Scientist: A phenylalanine on a target helix meets both a tryptophan and a tyrosine from our antibody Fv. The target is a Rap1a immunity protein domain-containing protein from Alphaproteobacteria.

Its sequence is: MKTAFGAIAVALALIGSPAHAEEPPEKSLSEFLDECAGNPDYCRAYTHAFIPAFIEKFSFNPDPACVPVEPYEAANTVLQYMFILGVEPEWAERSDGLAMAEAVLESYPCLTDE

The starting antibody is: VH: QVQLQESGPGLVKPSETLSLTCTVSGFFNIWNYWHWVRQAPGKGLEWLGVIAGGSYVLYNTPFTSRLTISVDTSKNQFSLKLSSVTAADTAVYYCARELSGALTHWGQGTLVTVSS VL: EIVLTQSPDFQSVTPKEKVTITCRASQSAGSYLHWYQQKPDQSPKLLIKHASTLQSGIPSRFSGSGSGTDFTLTINSLEAEDAATYYCQQTYKNPWTFGQGTKLEIK

How should I read the mutations?

Colleague: The structures and binding outcomes are all computational estimates, and none has been measured. HC and LC mark the antibody's heavy and light chains, each numbered sequentially. Every variant is made from the running best and compared with it.

Scientist: What does threonine in place of HC Asn29, in CDR-H1, do?

Colleague: It is predicted to improve binding and becomes the running best. Asparagine hydrogen-bonds to the backbone of target Ala37 and rests against Pro40. Threonine touches both without that bond, and HC Trp31 loses contact with target Cys36. These contacts don't readily explain the gain.

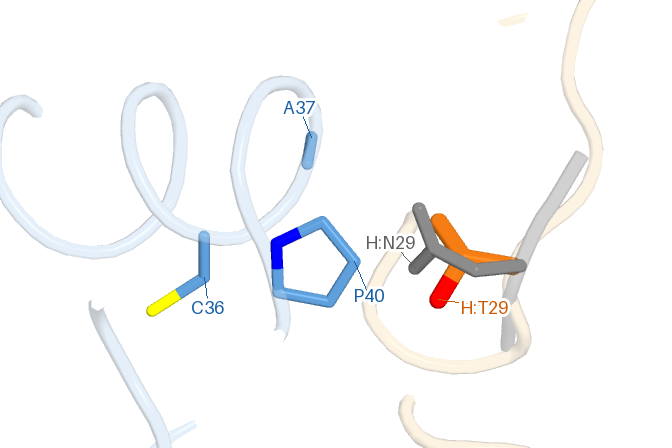
Threonine in place of HC Asn29 near target Cys36, Ala37 and Pro40, with the old side chain gray, the new one orange and target residues blue. Here and below, any dashes link polar atoms that lie close in one sampled model; the text counts only contacts that most of the models share.

Scientist: And alanine in place of both HC Gly53, in CDR-H2, and HC Glu98, in CDR-H3?

Colleague: The modelled interaction gets stronger, so both carry forward. Glycine only grazes target Gln80 and Phe83, whereas alanine sits against them. LC Trp96 gains contact with target Val87, and HC Thr29 loses target Ala37. Position 98 makes no lasting target contact either way. The added methyl at 53 may fill a small gap, but neither mutation is tested alone.

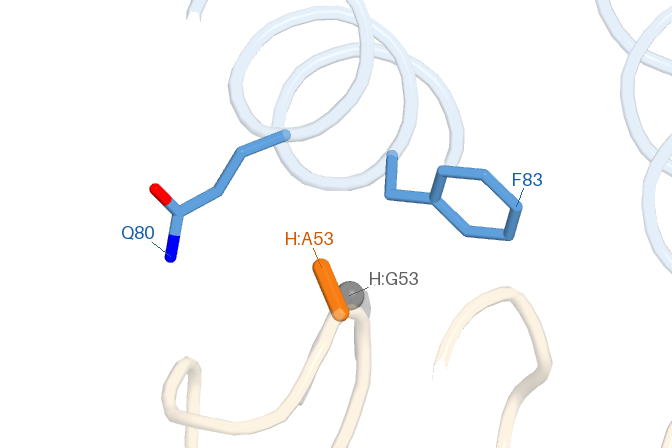
Alanine in place of HC Gly53, beside target Gln80 and Phe83.

Scientist: What about glycine in place of both HC Tyr33, in CDR-H1, and HC Arg97, in CDR-H3?

Colleague: That variant is predicted to bind far worse. The tyrosine lies against target Leu33 and Phe83 and hydrogen-bonds to the Phe83 backbone, while the arginine bonds to the backbone of target Ala37. With glycines, no reliable bound arrangement emerges. Removing these side chains probably costs their contacts and may also loosen the loops.

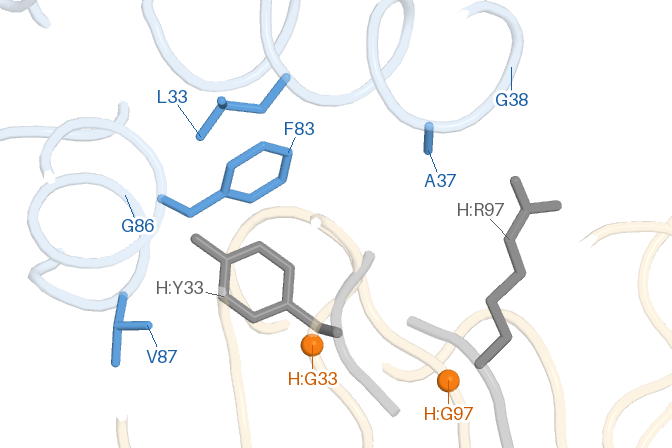
Glycine in place of HC Tyr33 and HC Arg97, with target Leu33, Ala37 and Phe83.

Scientist: How does leucine in place of HC Ala52, in CDR-H2, fare?

Colleague: Predicted binding is about the same, and alanine stays. Leucine reaches target Phe83 and Ile84, which alanine doesn't consistently touch here, but neighbouring HC Ala53 loses its contact with Phe83. One hydrophobic contact may simply be traded for another.

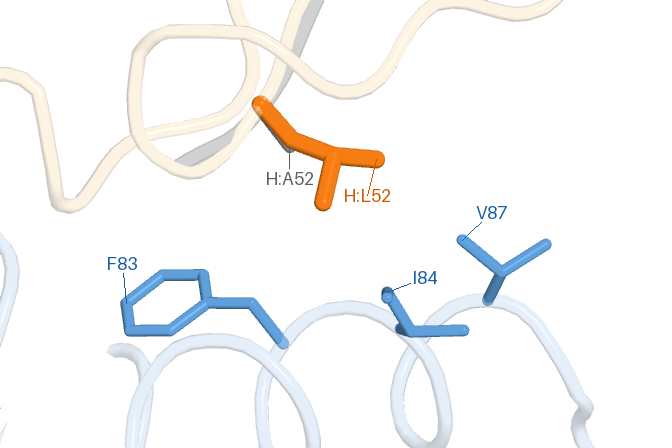
Leucine in place of HC Ala52, near target Phe83, Ile84 and Val87.

Scientist: Suppose we have asparagine in place of HC Thr29, phenylalanine in place of HC Tyr56 in CDR-H2, and leucine in place of LC Asn94 in CDR-L3?

Colleague: Together they are predicted to strengthen binding, giving a new running best. The restored asparagine recovers its bond to the target Ala37 backbone. Phenylalanine keeps tyrosine's contacts with target Ile84 and Val87, and leucine brushes Val87, where LC Asn94 has no persistent contact. HC Trp31 regains target Cys36 and a backbone bond to Ala37, and HC Ala52 now meets target Phe83.

Less polar side chains plausibly suit the greasy patch around target Val87. The credit can't be divided, though, and threonine is the preferred residue at 29 when changed alone in the starting design.

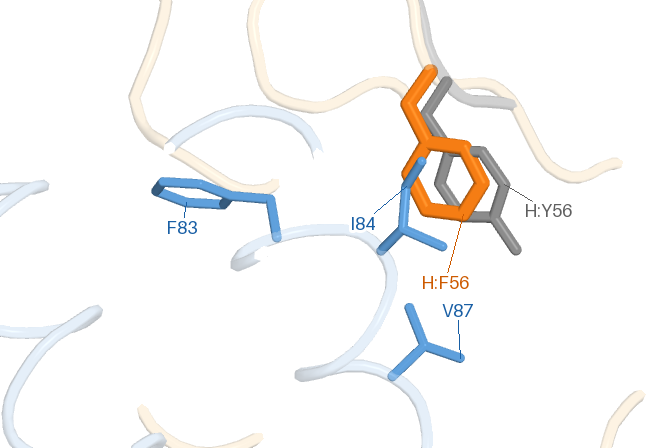
Phenylalanine in place of HC Tyr56, with target Phe83, Ile84 and Val87.

Scientist: What happens with glutamine in place of HC Ser55, in CDR-H2, and tryptophan in place of HC Arg97?

Colleague: By the model, the antibody is much less likely to bind. Serine hydrogen-bonds to target Gln80 and arginine to the Ala37 backbone, but the variant can't be placed with confidence, so its contacts are unknown. Glutamine may be too long, or a rigid indole may be a poor substitute for arginine's flexible reach.

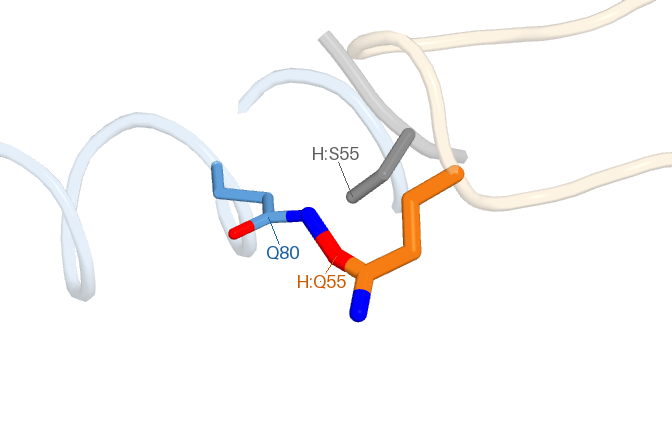
Glutamine in place of HC Ser55, next to target Gln80.

Scientist: And phenylalanine in place of HC Asn32, in CDR-H1, with tryptophan in place of LC Tyr32, in CDR-L1?

Colleague: The pair is predicted to impair binding severely. The asparagine nestles against target Ala37 and bonds to its backbone. The tyrosine contacts target Pro89 and Glu93, hydrogen-bonding to the latter. There is no trustworthy structure for the variant, but phenylalanine's side chain cannot supply asparagine's bond, and both replacements need more room.

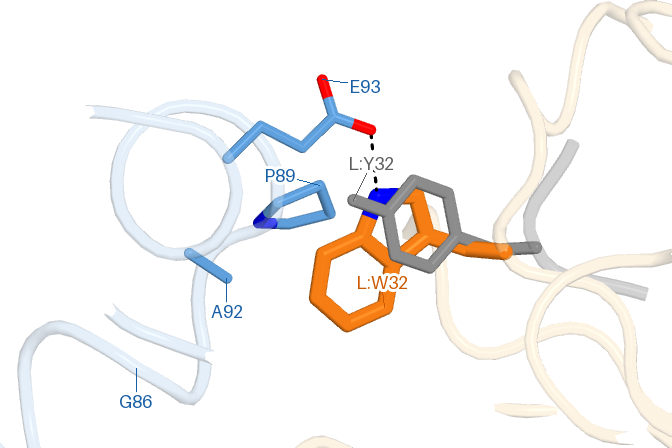
Tryptophan in place of LC Tyr32, near target Gly86, Pro89, Ala92 and Glu93.

Scientist: What if phenylalanine in place of HC Asn32 comes with asparagine in place of both HC Leu99 and HC Ser100, in CDR-H3?

Colleague: The modelled interaction gets much weaker. Phenylalanine still touches target Ala37, without the hydrogen bond. HC Ser100 bonds to target Ser30 and, through side chain and backbone, to Asp34; asparagine there keeps only Ser30. Asparagine at 99 retains leucine's contact with Asp34 and adds a bond to it.

Elsewhere, HC Tyr33 gains target Val87, but HC Asn29 loses target Pro40, and HC Trp31 loses target Cys36 and its Ala37 backbone bond. The additions apparently fail to offset the disturbance across both loops.

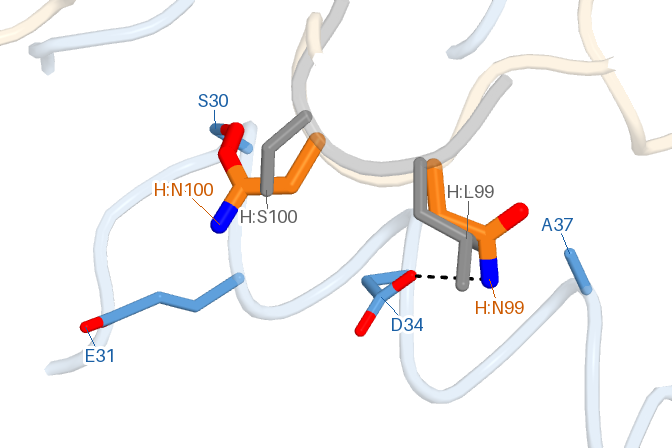
Asparagine in place of HC Leu99 and HC Ser100, with target Ser30, Glu31, Asp34 and Ala37.

Scientist: How about tyrosine in place of HC Leu58, in CDR-H2, with tryptophan in place of LC Tyr32?

Colleague: This one is predicted to bind worse. Leucine leans on target Val87, while tyrosine at 58 finds no stable partner. Tryptophan preserves the interactions with target Pro89 and Glu93 and adds Ala92. HC Tyr33 picks up target Val87, and HC Ser100 loses its bond to target Ser30. The losses may outweigh the gains, though either mutation could be responsible.

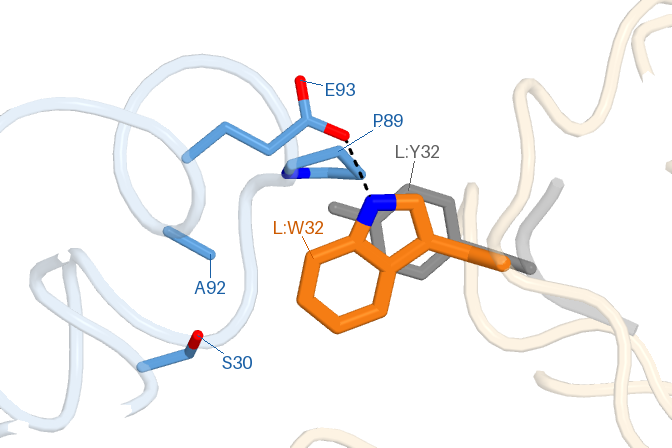
Tryptophan in place of LC Tyr32, with target Ser30, Pro89, Ala92 and Glu93.

Scientist: What does methionine in place of HC Trp31, in CDR-H1, do?

Colleague: It is predicted to weaken binding greatly. Tryptophan spans target Cys36, Pro40, Asn76, Leu79, Gln80 and Phe83, and its backbone bonds to that of Ala37. Methionine retains only Pro40, Leu79 and Phe83. HC Tyr33, Ala52 and Phe56 also lose target Leu33, Phe83 and Val87, respectively. The broad ring seems to bridge the target's helices and steady its neighbours as a thin, flexible chain cannot.

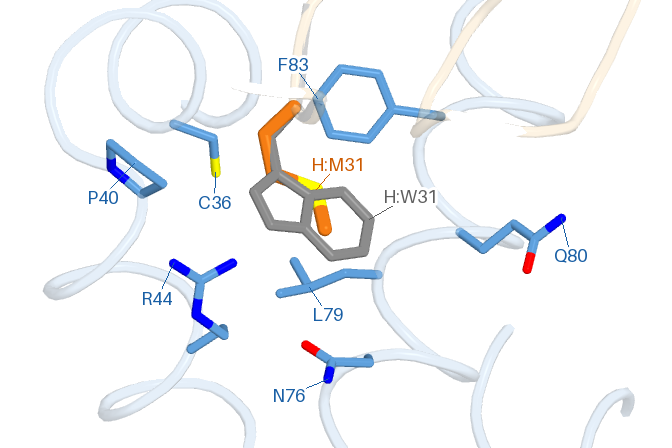
Methionine in place of HC Trp31, among target Cys36, Pro40, Asn76, Leu79, Gln80 and Phe83.

Scientist: And threonine in place of HC Ser55?

Colleague: The modelled interaction is essentially unchanged, so serine remains. Either hydroxyl bonds to target Gln80, and the extra methyl appears to be tolerated without adding anything.

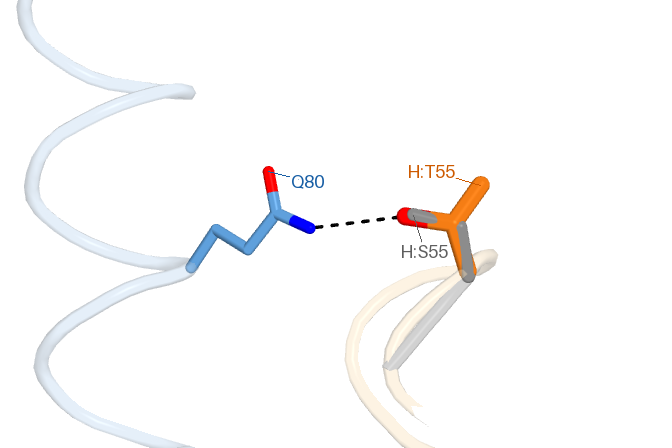
Threonine in place of HC Ser55, beside target Gln80.

Scientist: What about isoleucine in place of HC Leu99?

Colleague: That is predicted to impair binding. Leucine rests against target Asp34, which isoleucine hardly reaches, and HC Trp31 and Arg97 both lose their bonds to the target Ala37 backbone. Branching closer to the main chain may shift how the loops sit.

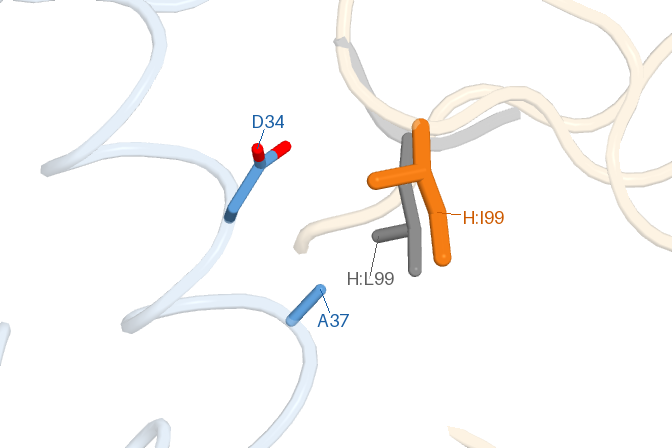
Isoleucine in place of HC Leu99, near target Asp34 and Ala37.

Scientist: And tyrosine in place of HC Leu99?

Colleague: The variant is far less likely to bind, by the model. Tyrosine keeps contact with target Asp34 and adds Ala37, so the contacts don't account for the drop. Taken with isoleucine, it suggests that leucine's particular size and shape matter.

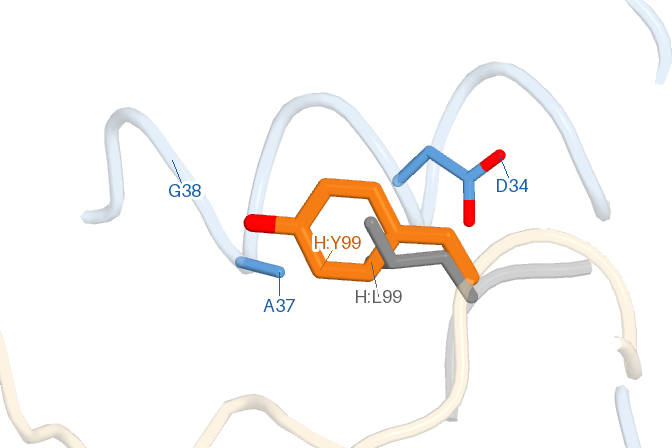
Tyrosine in place of HC Leu99, near target Asp34, Ala37 and Gly38.

Scientist: What comes of tyrosine in place of HC Phe27 in CDR-H1, histidine in place of HC Tyr33, and glutamate in place of HC Phe56?

Colleague: They are predicted to weaken binding sharply. The original rings cover target Gly38 and Pro40, Leu33 and Phe83, and Ile84 and Val87, respectively. The variant's position is too uncertain to read contacts from. A charged glutamate facing a hydrophobic patch is a plausible cause, but the other mutations may contribute.

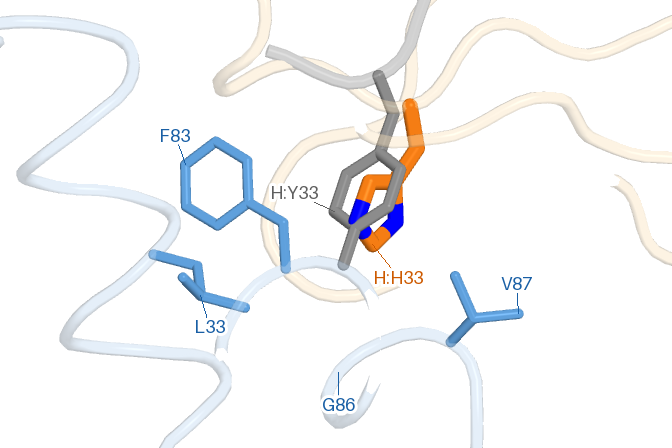
Histidine in place of HC Tyr33, with target Leu33, Phe83, Gly86 and Val87.

Scientist: How do arginine in place of HC Phe27 and lysine in place of HC Ser100 fare?

Colleague: The modelled interaction becomes far weaker, with no dependable complex to inspect. Arginine may poorly replace the ring against target Gly38 and Pro40. Lysine could in principle pair with target Asp34, but may be too long to reproduce serine's close bonds to Ser30 and Asp34.

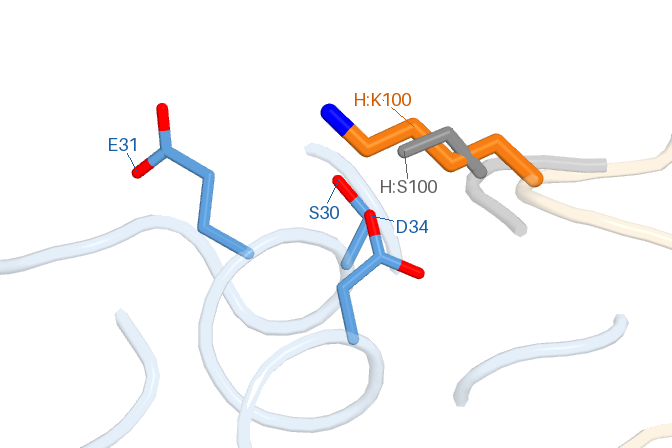
Lysine in place of HC Ser100, near target Ser30, Glu31 and Asp34.

Scientist: And aspartate in place of HC Ala53, asparagine in place of HC Leu99, and valine in place of LC Tyr92, in CDR-L3?

Colleague: That combination is predicted to bind much worse. In the running best, the alanine touches target Gln80 and Phe83, the leucine Asp34, and the tyrosine Pro89. No convincing placement emerges for the variant. Burying a charge beside Phe83 could be costly, as could giving up either of the other contacts.

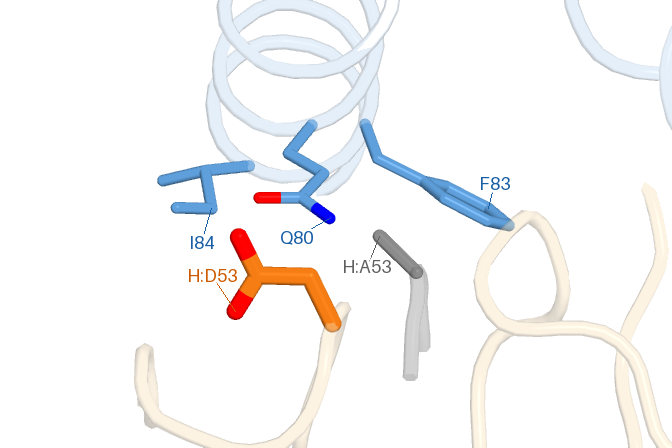
Aspartate in place of HC Ala53, with target Gln80, Phe83 and Ile84.

Scientist: Which design is best overall?

Colleague: The one with alanine in place of HC Gly53 and HC Glu98, phenylalanine in place of HC Tyr56, and leucine in place of LC Asn94. HC position 29 is back to asparagine. It is predicted to bind far better than the start, with a confidently modelled interface.

Its sequence is: VH: QVQLQESGPGLVKPSETLSLTCTVSGFFNIWNYWHWVRQAPGKGLEWLGVIAAGSFVLYNTPFTSRLTISVDTSKNQFSLKLSSVTAADTAVYYCARALSGALTHWGQGTLVTVSS VL: EIVLTQSPDFQSVTPKEKVTITCRASQSAGSYLHWYQQKPDQSPKLLIKHASTLQSGIPSRFSGSGSGTDFTLTINSLEAEDAATYYCQQTYKLPWTFGQGTKLEIK

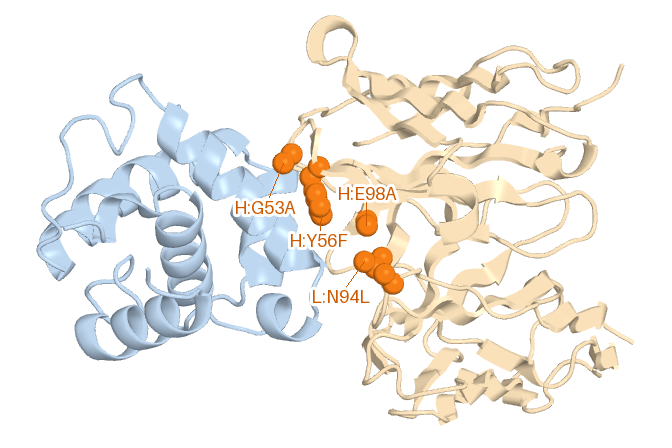
The whole final complex, with the target pale blue, the antibody pale orange and side chains that differ from the start as orange spheres.

Scientist: So what does this target want from a binder?

Colleague: The predictions favor tryptophan at HC 31, reaching from target Cys36 to Phe83, and leucine at HC 99 against target Asp34. Single mutations support both. They also favor a small hydroxyl side chain at HC 55 for target Gln80.

Combined mutations give less direct support for the rest. HC Asn32 and Arg97 supply hydrogen bonds to the target Ala37 backbone, and HC Ser100 to target Ser30 and Asp34. HC Tyr33, Ala53, Phe56 and Leu58 cover the hydrophobic stretch from target Phe83 to Val87, while aromatic rings at HC 27 and LC 32 and 92 meet the target's prolines.

The predictions argue against thinning the ring at HC 31 to a flexible chain, reshaping HC 99, removing those hydrogen-bond donors, or putting charges against the hydrophobic surface. In these models, extra contact is no guarantee of a gain, particularly when it displaces a neighbour's.